# Minibinder design against the lichenan-specific phosphotransferase enzyme IIA component

An exposed methionine, flanked by valines along a helix, marked the centre of the binding site on the lichenan-specific phosphotransferase enzyme IIA component from Bacillota.

Target sequence: MEILSMEQIVMELVVNGGNARSKAMAAIKAAKGGDFELAKEKIKEANEALNKAHDFQTSLIQKEAAGESLEISLLMVHAQDHLMNAMTVRDLAKEMVSMYEEFRK

Starting minibinder, 74 residues: SDERRERLREALEMLDEIIERFEGSDDPDHRTIVKLARELRSLIEEALEDGDDDEDYYDDLILGLILVRRRANQ

All structures and binding outcomes here were computed, and none was checked by experiment.

The binder initially met the target with its second and third helices. Its Leu40, Leu43, Leu63 and Leu67 covered that methionine, Met11, and the neighbouring Val10, Val14 and Val15. Further along, binder Tyr57 lay over target Gly18, and binder Asp60 formed a hydrogen bond with target His82. Each round applied mutations chosen by a script to the best design so far.

## Round 1: L40V

L40V was predicted to impair binding severely and was dropped. Leu40, on the binder's second helix, had rested against target Met11, and the variant could not be placed reliably. Valine is shorter and less suited to helices, so it may have both lost reach and unsettled the backbone.

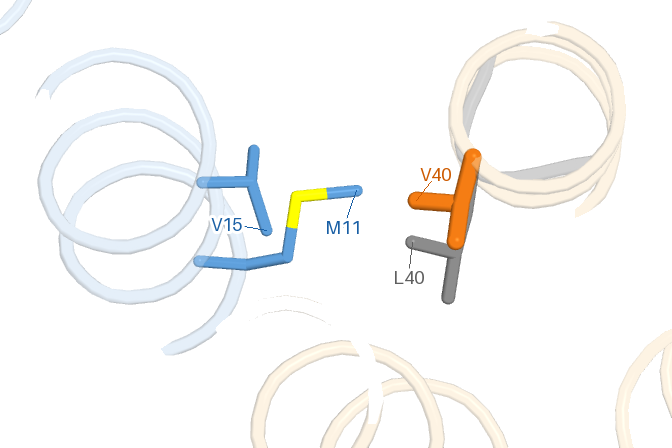
L40V overlaid on the earlier pose, with the old side chain gray, the new one orange, and target Met11 and Val15 blue. Only one of the repeated predictions is pictured each time, with dashes for its possible hydrogen bonds; the text counts only contacts that most of the models share.

## Round 2: K35W and L67E

With K35W and L67E, the design was expected to be a much weaker binder and was set aside. Binder Lys35 had only grazed target Gln8, whereas Leu67, on the third helix, had covered target Val10 and Met11. No dependable complex emerged. Burying a carboxylate against that nonpolar patch was a plausible cost, although neither mutation was tested alone.

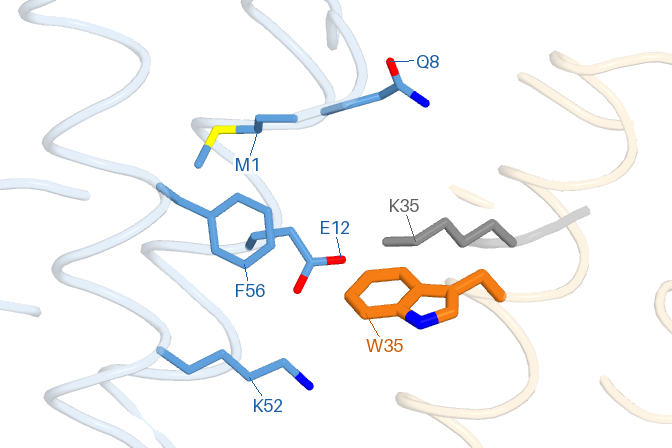
K35W with target Met1, Gln8, Glu12, Lys52 and Phe56.

## Round 3: L36M and Y57Q

L36M and Y57Q together were expected to reduce affinity and were not kept. On the binder's second helix, Met36 reached target Met11 as well as Gln8. On the third, Gln57 retained target Ser22 but gave up the tyrosine's contacts with Gly18 and Asn19, including a hydrogen bond to the latter. Losing the ring probably hurt, since glycine leaves a shallow hollow that a flat side chain can cover.

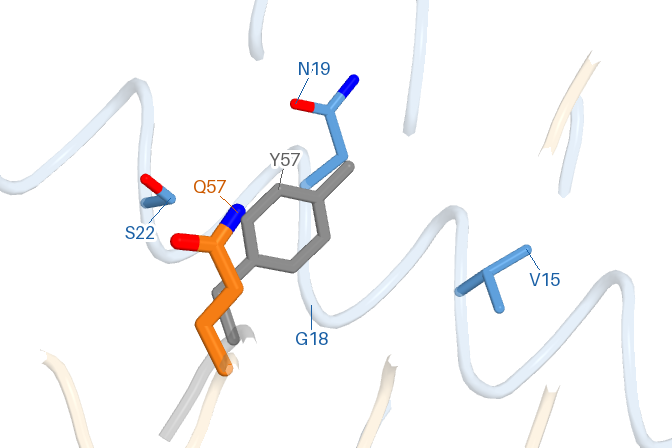
Y57Q with target Val15, Gly18, Asn19 and Ser22.

## Round 4: Y57F and I62L

Y57F with I62L was predicted to improve binding, and both were carried forward. Binder Phe57 still covered target Gly18, Asn19 and Ser22 but lacked the hydrogen bond to Asn19, suggesting that the ring mattered more than the hydroxyl. Binder position 62 made no lasting target contact with either side chain. Leucine might have steadied the helix there, so the credit could not be assigned.

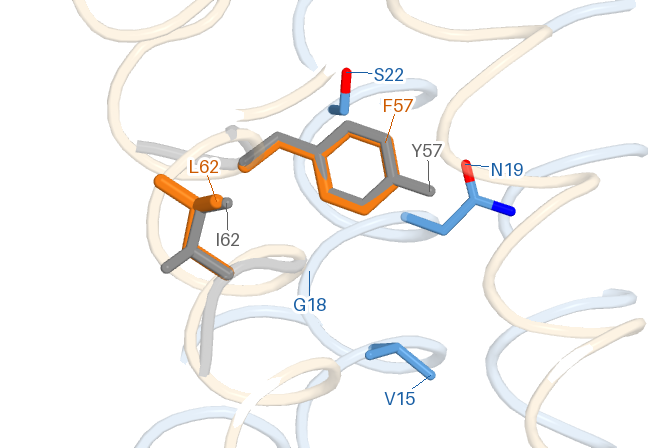
Y57F and I62L with target Val15, Gly18, Asn19 and Ser22.

## Round 5: P28W, E39Y, L40D and D60F

The combination of P28W, E39Y, L40D and D60F was expected to reduce affinity sharply and was discarded. Binder Pro28 had lacked a regular target partner, and Glu39 had sat near the similarly charged target Glu12. The variant's placement was uncertain. Likely liabilities were a charge where Leu40 had met target Met11, and a ring unable to make Asp60's hydrogen bond to target His82.

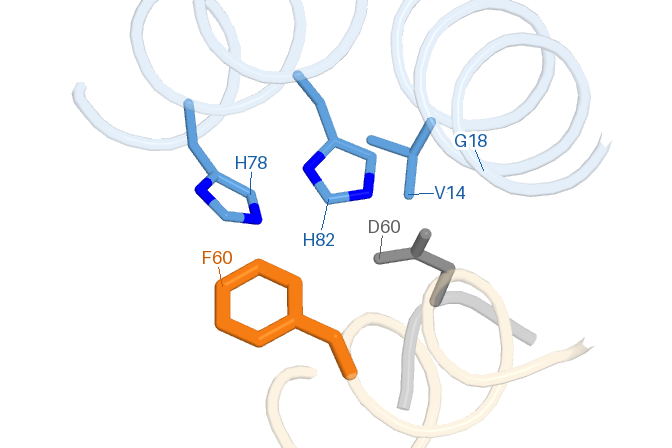
D60F overlaid on the earlier pose, with target Val14, Gly18, His78 and His82.

## Round 6: D56Q

D56Q left predicted binding essentially unchanged, so the binder kept Asp56. The aspartate, on the third helix, had only brushed target Arg21, while glutamine lay against it and formed a hydrogen bond. A polar contact at the rim competes with water, which may explain why it added so little.

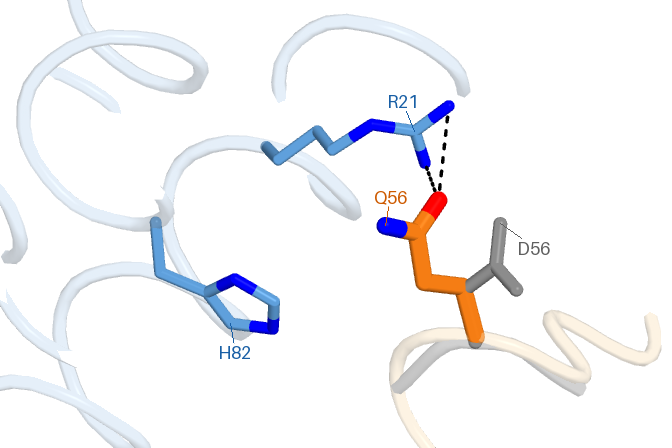
D56Q with target Arg21 and His82.

## Round 7: E39K and E46Y

E39K and E46Y were predicted to impair binding greatly, and neither was retained. Binder Glu39 had been close to target Glu12, and Glu46 had made slight contact with target Lys23. Lysine might have seemed a good match for Glu12, yet no trustworthy arrangement was found. The earlier contacts did not explain the loss.

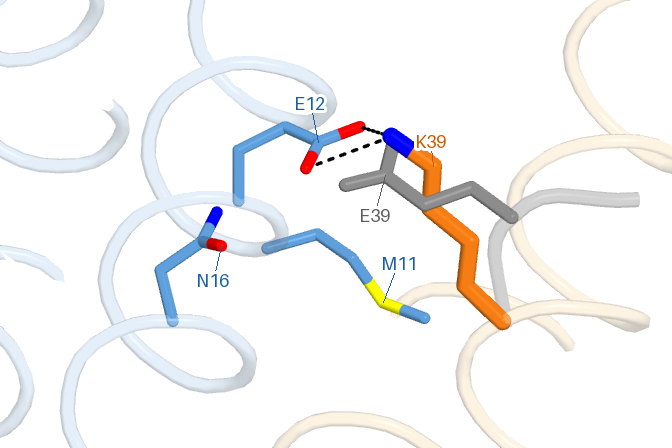
E39K with target Met11, Glu12 and Asn16.

## Round 8: L36M

L36M alone was expected to enhance affinity substantially, giving a new best design so far. Binder Met36 touched target Gln8 and Met11, as leucine had by this stage. Elsewhere, binder Arg70 gained a salt bridge to target Glu7, and Arg71 settled against the same residue. The flexible methionine may have let the helices seat more snugly. This result also pointed to Y57Q as the likely problem in round 3.

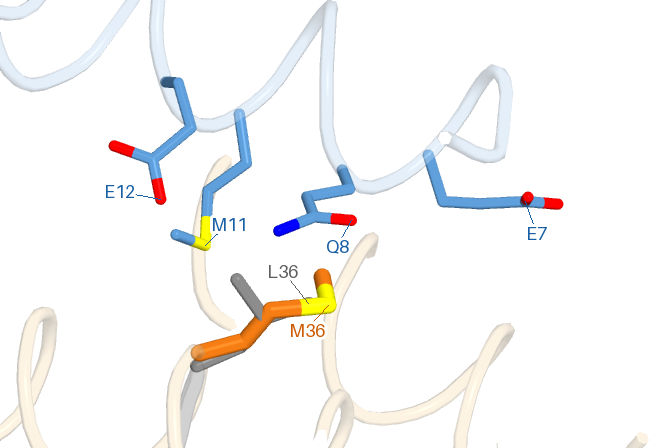
L36M with target Glu7, Gln8, Met11 and Glu12.

## Round 9: D50E and L63F

D50E and L63F made no appreciable difference to predicted affinity and were not adopted. Binder Phe63 added target Val10 and His78 to the leucine's partners, Val14 and Leu75. Binder Glu50 newly skimmed target Lys23 and Lys42, and Asp54 drew against target Ser22. Broader contact did not in itself make a better design.

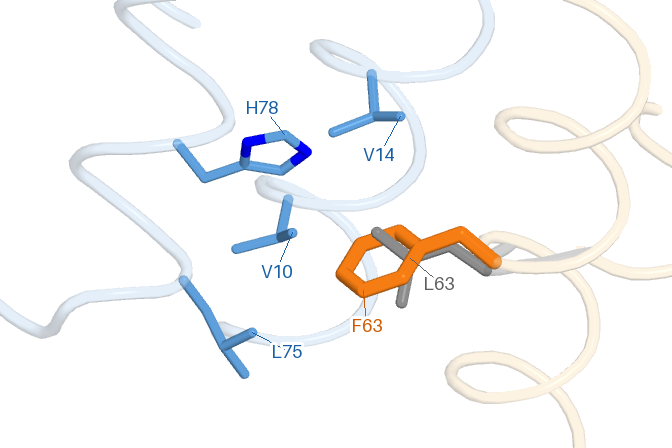
L63F with target Val10, Val14, Leu75 and His78.

## Round 10: L40F, E46D, L67K and R70M

The variant carrying L40F, E46D, L67K and R70M was expected to be a far weaker binder and was rejected. Binder Leu40 had lightly touched target Val15, while Glu46 and Arg70 had formed salt bridges with target Lys23 and Glu7, respectively. With no reliable complex, the cause remained open. Disturbing those bridges could have contributed, as could putting lysine where Leu67 had covered target Val10 and Met11.

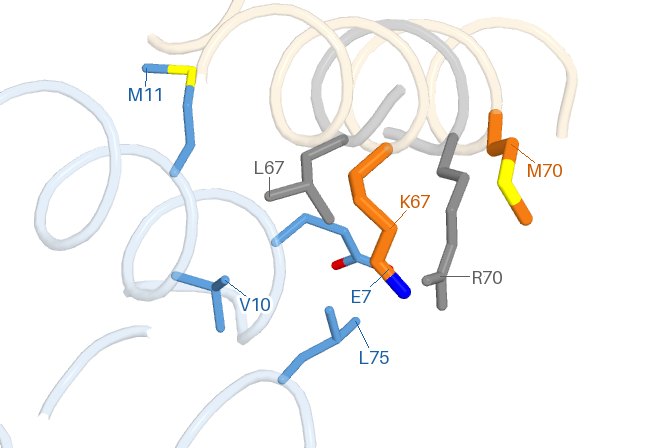
L67K and R70M overlaid on the earlier pose, with target Glu7, Val10, Met11 and Leu75.

## Round 11: D52N, L63F, I66R and R71K

Together, D52N, L63F, I66R and R71K were predicted to improve binding, and all were carried forward. Binder Phe63 reached target Val10 in addition to Val14 and Leu75. In the binder's loop, Asn52 gave up a salt bridge to target Lys29, and Glu46 on the second helix lost its bridge to Lys23 along with an unfavorable approach to Glu45. Binder Lys71 stayed against target Ser5 and Glu7 without the hydrogen bond to Ser5, and position 66 still had no consistent partner.

Wider nonpolar coverage may have helped, but L63F had brought no gain alongside D50E, so the contacts did not single out a cause.

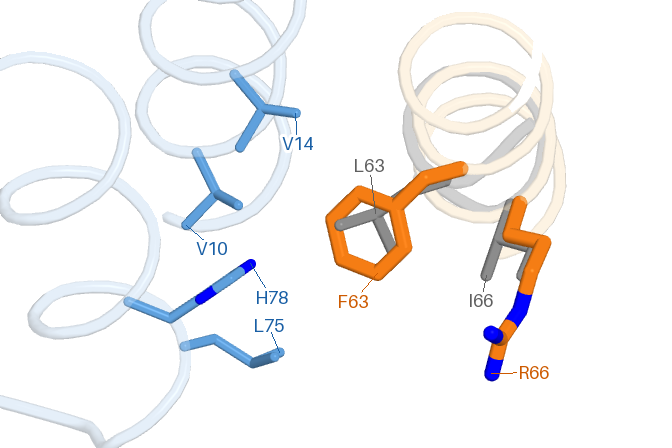
L63F and I66R with target Val10, Val14, Leu75 and His78.

## Round 12: F57Y

Predicted binding held steady with F57Y, and Phe57 stayed. Either ring on the binder covered target Gly18, Asn19 and Ser22, and the restored hydroxyl did not recover its hydrogen bond. Binder Glu46 regained its salt bridge to target Lys23 without evident benefit.

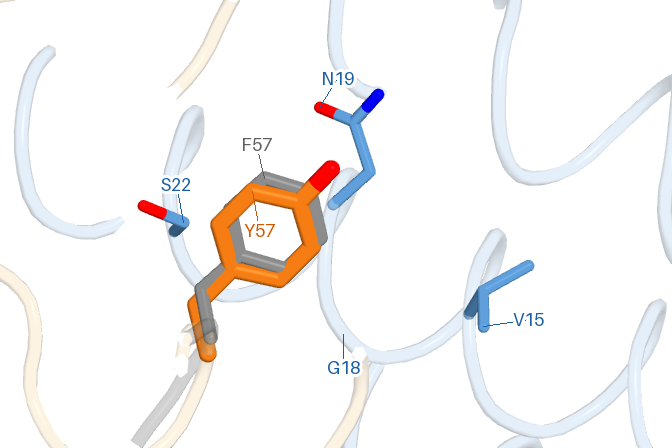
F57Y with target Val15, Gly18, Asn19 and Ser22.

## Round 13: L40F, D54K, F63H and L67Y

L40F, D54K, F63H and L67Y were expected to reduce affinity steeply and were abandoned. Binder Leu40 had been at the edge of target Met11 and Val15, Phe63 and Leu67 had covered the patch around target Val10, and Asp54 had hydrogen-bonded to target Ser22. The variant found no convincing position. More polar rings may have suited the patch poorly, though added bulk or the loop's charge reversal could also have mattered.

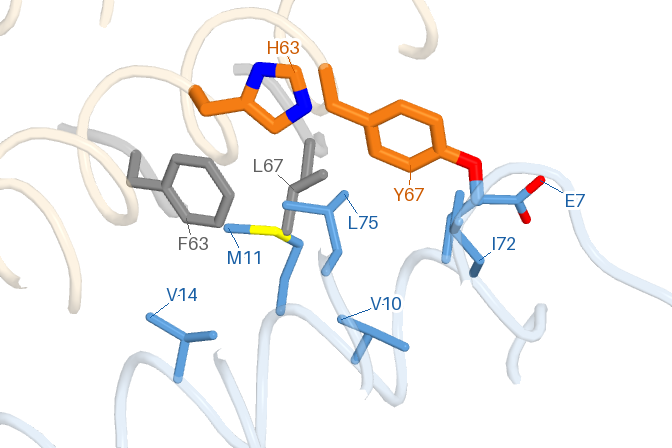
L67Y and F63H with target Glu7, Val10, Met11, Val14, Ile72 and Leu75.

## Round 14: D54F, D60H, L61G and F63M

A much weaker binder was expected from D54F, D60H, L61G and F63M, so none was kept. The mutations replaced the binder's hydrogen-bond partners for target Ser22 and His82, removed Leu61 from target Val15, and took the ring away from target Val10, Val14 and Leu75. Glycine may also have loosened the third helix. The modelled complex was too uncertain to separate these effects.

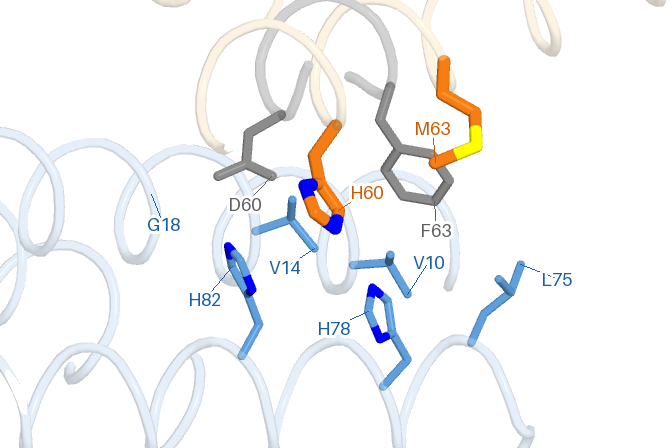
D60H and F63M overlaid on the earlier pose, with target Val10, Val14, Gly18, Leu75, His78 and His82.

## Round 15: E39T, L43H, D60N and R70N

E39T, L43H, D60N and R70N were predicted to impair binding and were dropped. Binder Thr39 replaced a like-charge pairing with a hydrogen bond to target Glu12, and His43 preserved the contact with target Val15. However, binder Asn60 lost target His82, and Asn70 lost the salt bridge to target Glu7. Hydrogen bonds from binder Asp54 and Gln74 also disappeared. These losses apparently outweighed the gains, which included a bridge from binder Asp50 to target Lys23.

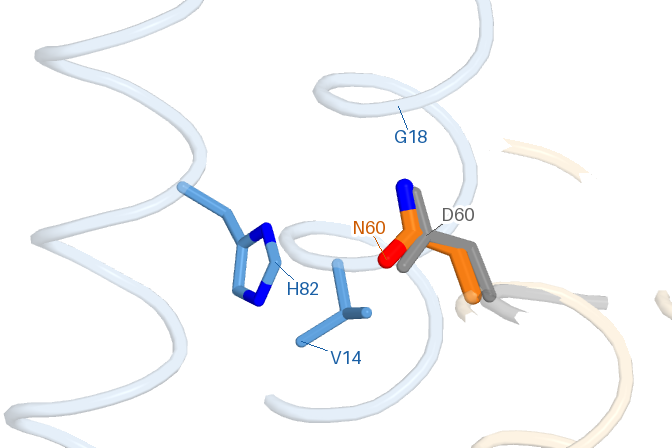
D60N with target Val14, Gly18 and His82.

## Round 16: E39R and D60E

E39R with D60E was expected to reduce affinity, leaving the best design so far unchanged. Binder Arg39 turned repulsion from target Glu12 into a salt bridge, while Glu60 kept target His82 and bridged to Arg21. Binder Asp56 and Arg70 lost their bridges to target Arg21 and Glu7 as Asp54 and Lys71 took them up. The contacts looked favorable and did not readily explain the result, although some new pairings merely replaced old ones.

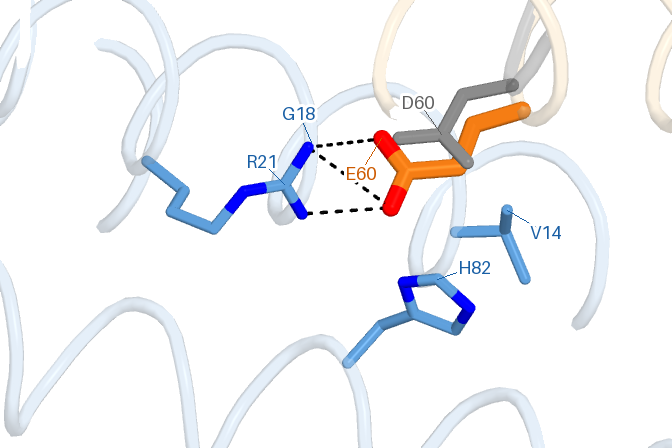
D60E with target Val14, Gly18, Arg21 and His82.

## Round 17: G64M, L67M, R70M and K71T

The set G64M, L67M, R70M and K71T was predicted to impair binding heavily and was discarded. Binder Gly64 had sat just within reach of target Met11 and Val15, so methionine may have crowded the interface beside position 67. Binder Arg70 and Lys71 had both met target Glu7, and their replacements removed that positive charge. Without a credible bound structure, both explanations remained tentative.

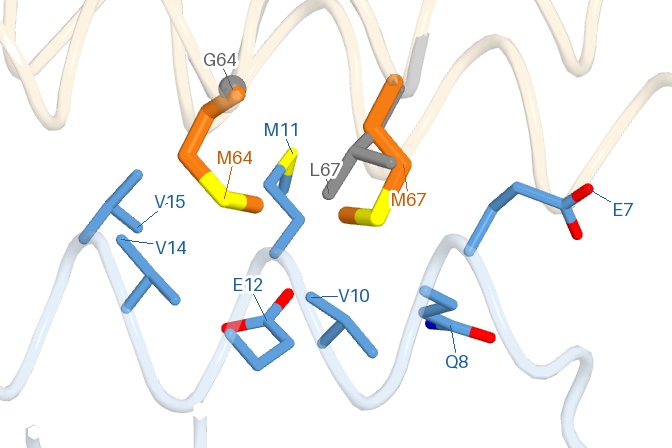
L67M and G64M overlaid on the earlier pose, with target residues including Val10, Met11, Val14 and Val15.

## Round 18: M36Y and F63V

M36Y and F63V were expected to yield a far weaker binder and were not retained. Binder Met36 had fitted against target Glu7, Gln8 and Met11, and Phe63 had spanned target Val10, Val14 and Leu75. No clear binding mode remained. Tyrosine may have been too bulky for the first site, or valine too short for the second.

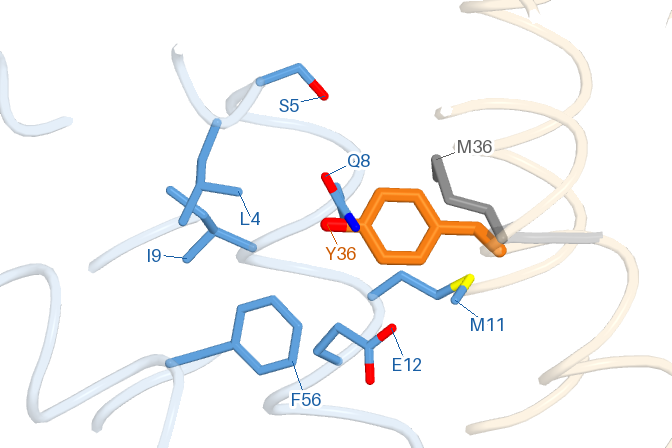
M36Y overlaid on the earlier pose, with target residues including Ser5, Gln8, Met11 and Glu12.

## Round 19: F57Y and K71M

F57Y and K71M were predicted to leave binding about the same and were not adopted. Binder Tyr57 matched the phenylalanine's contacts, while Met71 kept target Glu7 but lost Ser5. Other contacts around Glu7 thinned, although its salt bridge to binder Arg70 survived, and binder Glu46 paired again with target Lys23. The charge at position 71 therefore seemed dispensable in this setting.

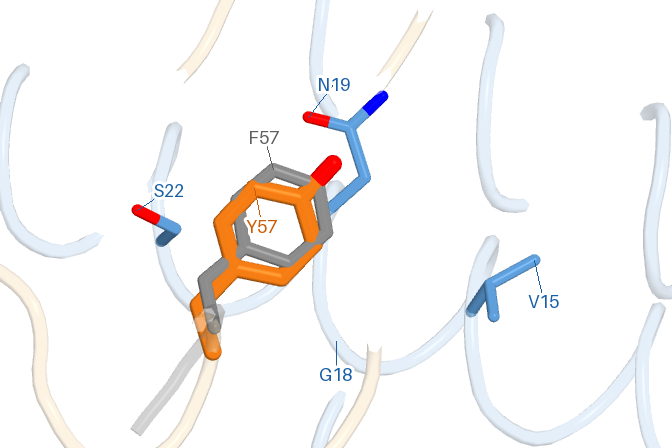
F57Y with target Val15, Gly18, Asn19 and Ser22.

## The final design: L36M, D52N, Y57F, I62L, L63F, I66R and R71K

The best design overall came from round 11. It was expected to be a much stronger binder than the starting design, and its interface was modelled with confidence.

Final sequence: SDERRERLREALEMLDEIIERFEGSDDPDHRTIVKMARELRSLIEEALEDGNDDEDFYDDLLFGLRLVRRKANQ

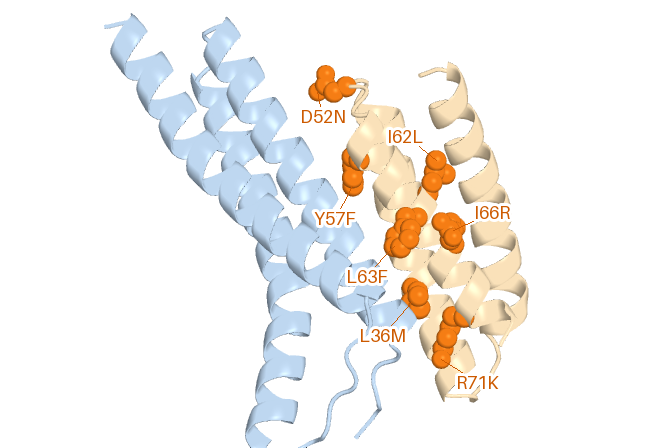
The final complex, with the target pale blue, the binder pale orange, and side chains that differ from the start as orange spheres.

## What the predictions favored

The predictions favored a nonpolar binder face over target Val10, Met11, Val14 and Val15, supplied by Met36, Leu43, Leu61, Phe63 and Leu67. Methionine at position 36 had the clearest support, as the only single mutation to bring a gain. At binder position 57, either phenylalanine or tyrosine suited the surface around target Gly18.

Around that core, the preferred designs paired binder Asp60 with target His82, Asp54 with target Ser22, and Arg70 with target Glu7. Every replacement of these binder residues fared worse, though always in company with other mutations. Extra polar contacts to target Arg21 or Lys23 brought no evident benefit.

The plainest change to avoid was shortening binder Leu40 to valine. Combined mutations also argued against charge at binder positions 40 and 67, bulk at 64, and small or polar side chains at 63. Binder Glu39 looked mismatched beside target Glu12, yet no variant that replaced it was predicted to bind better.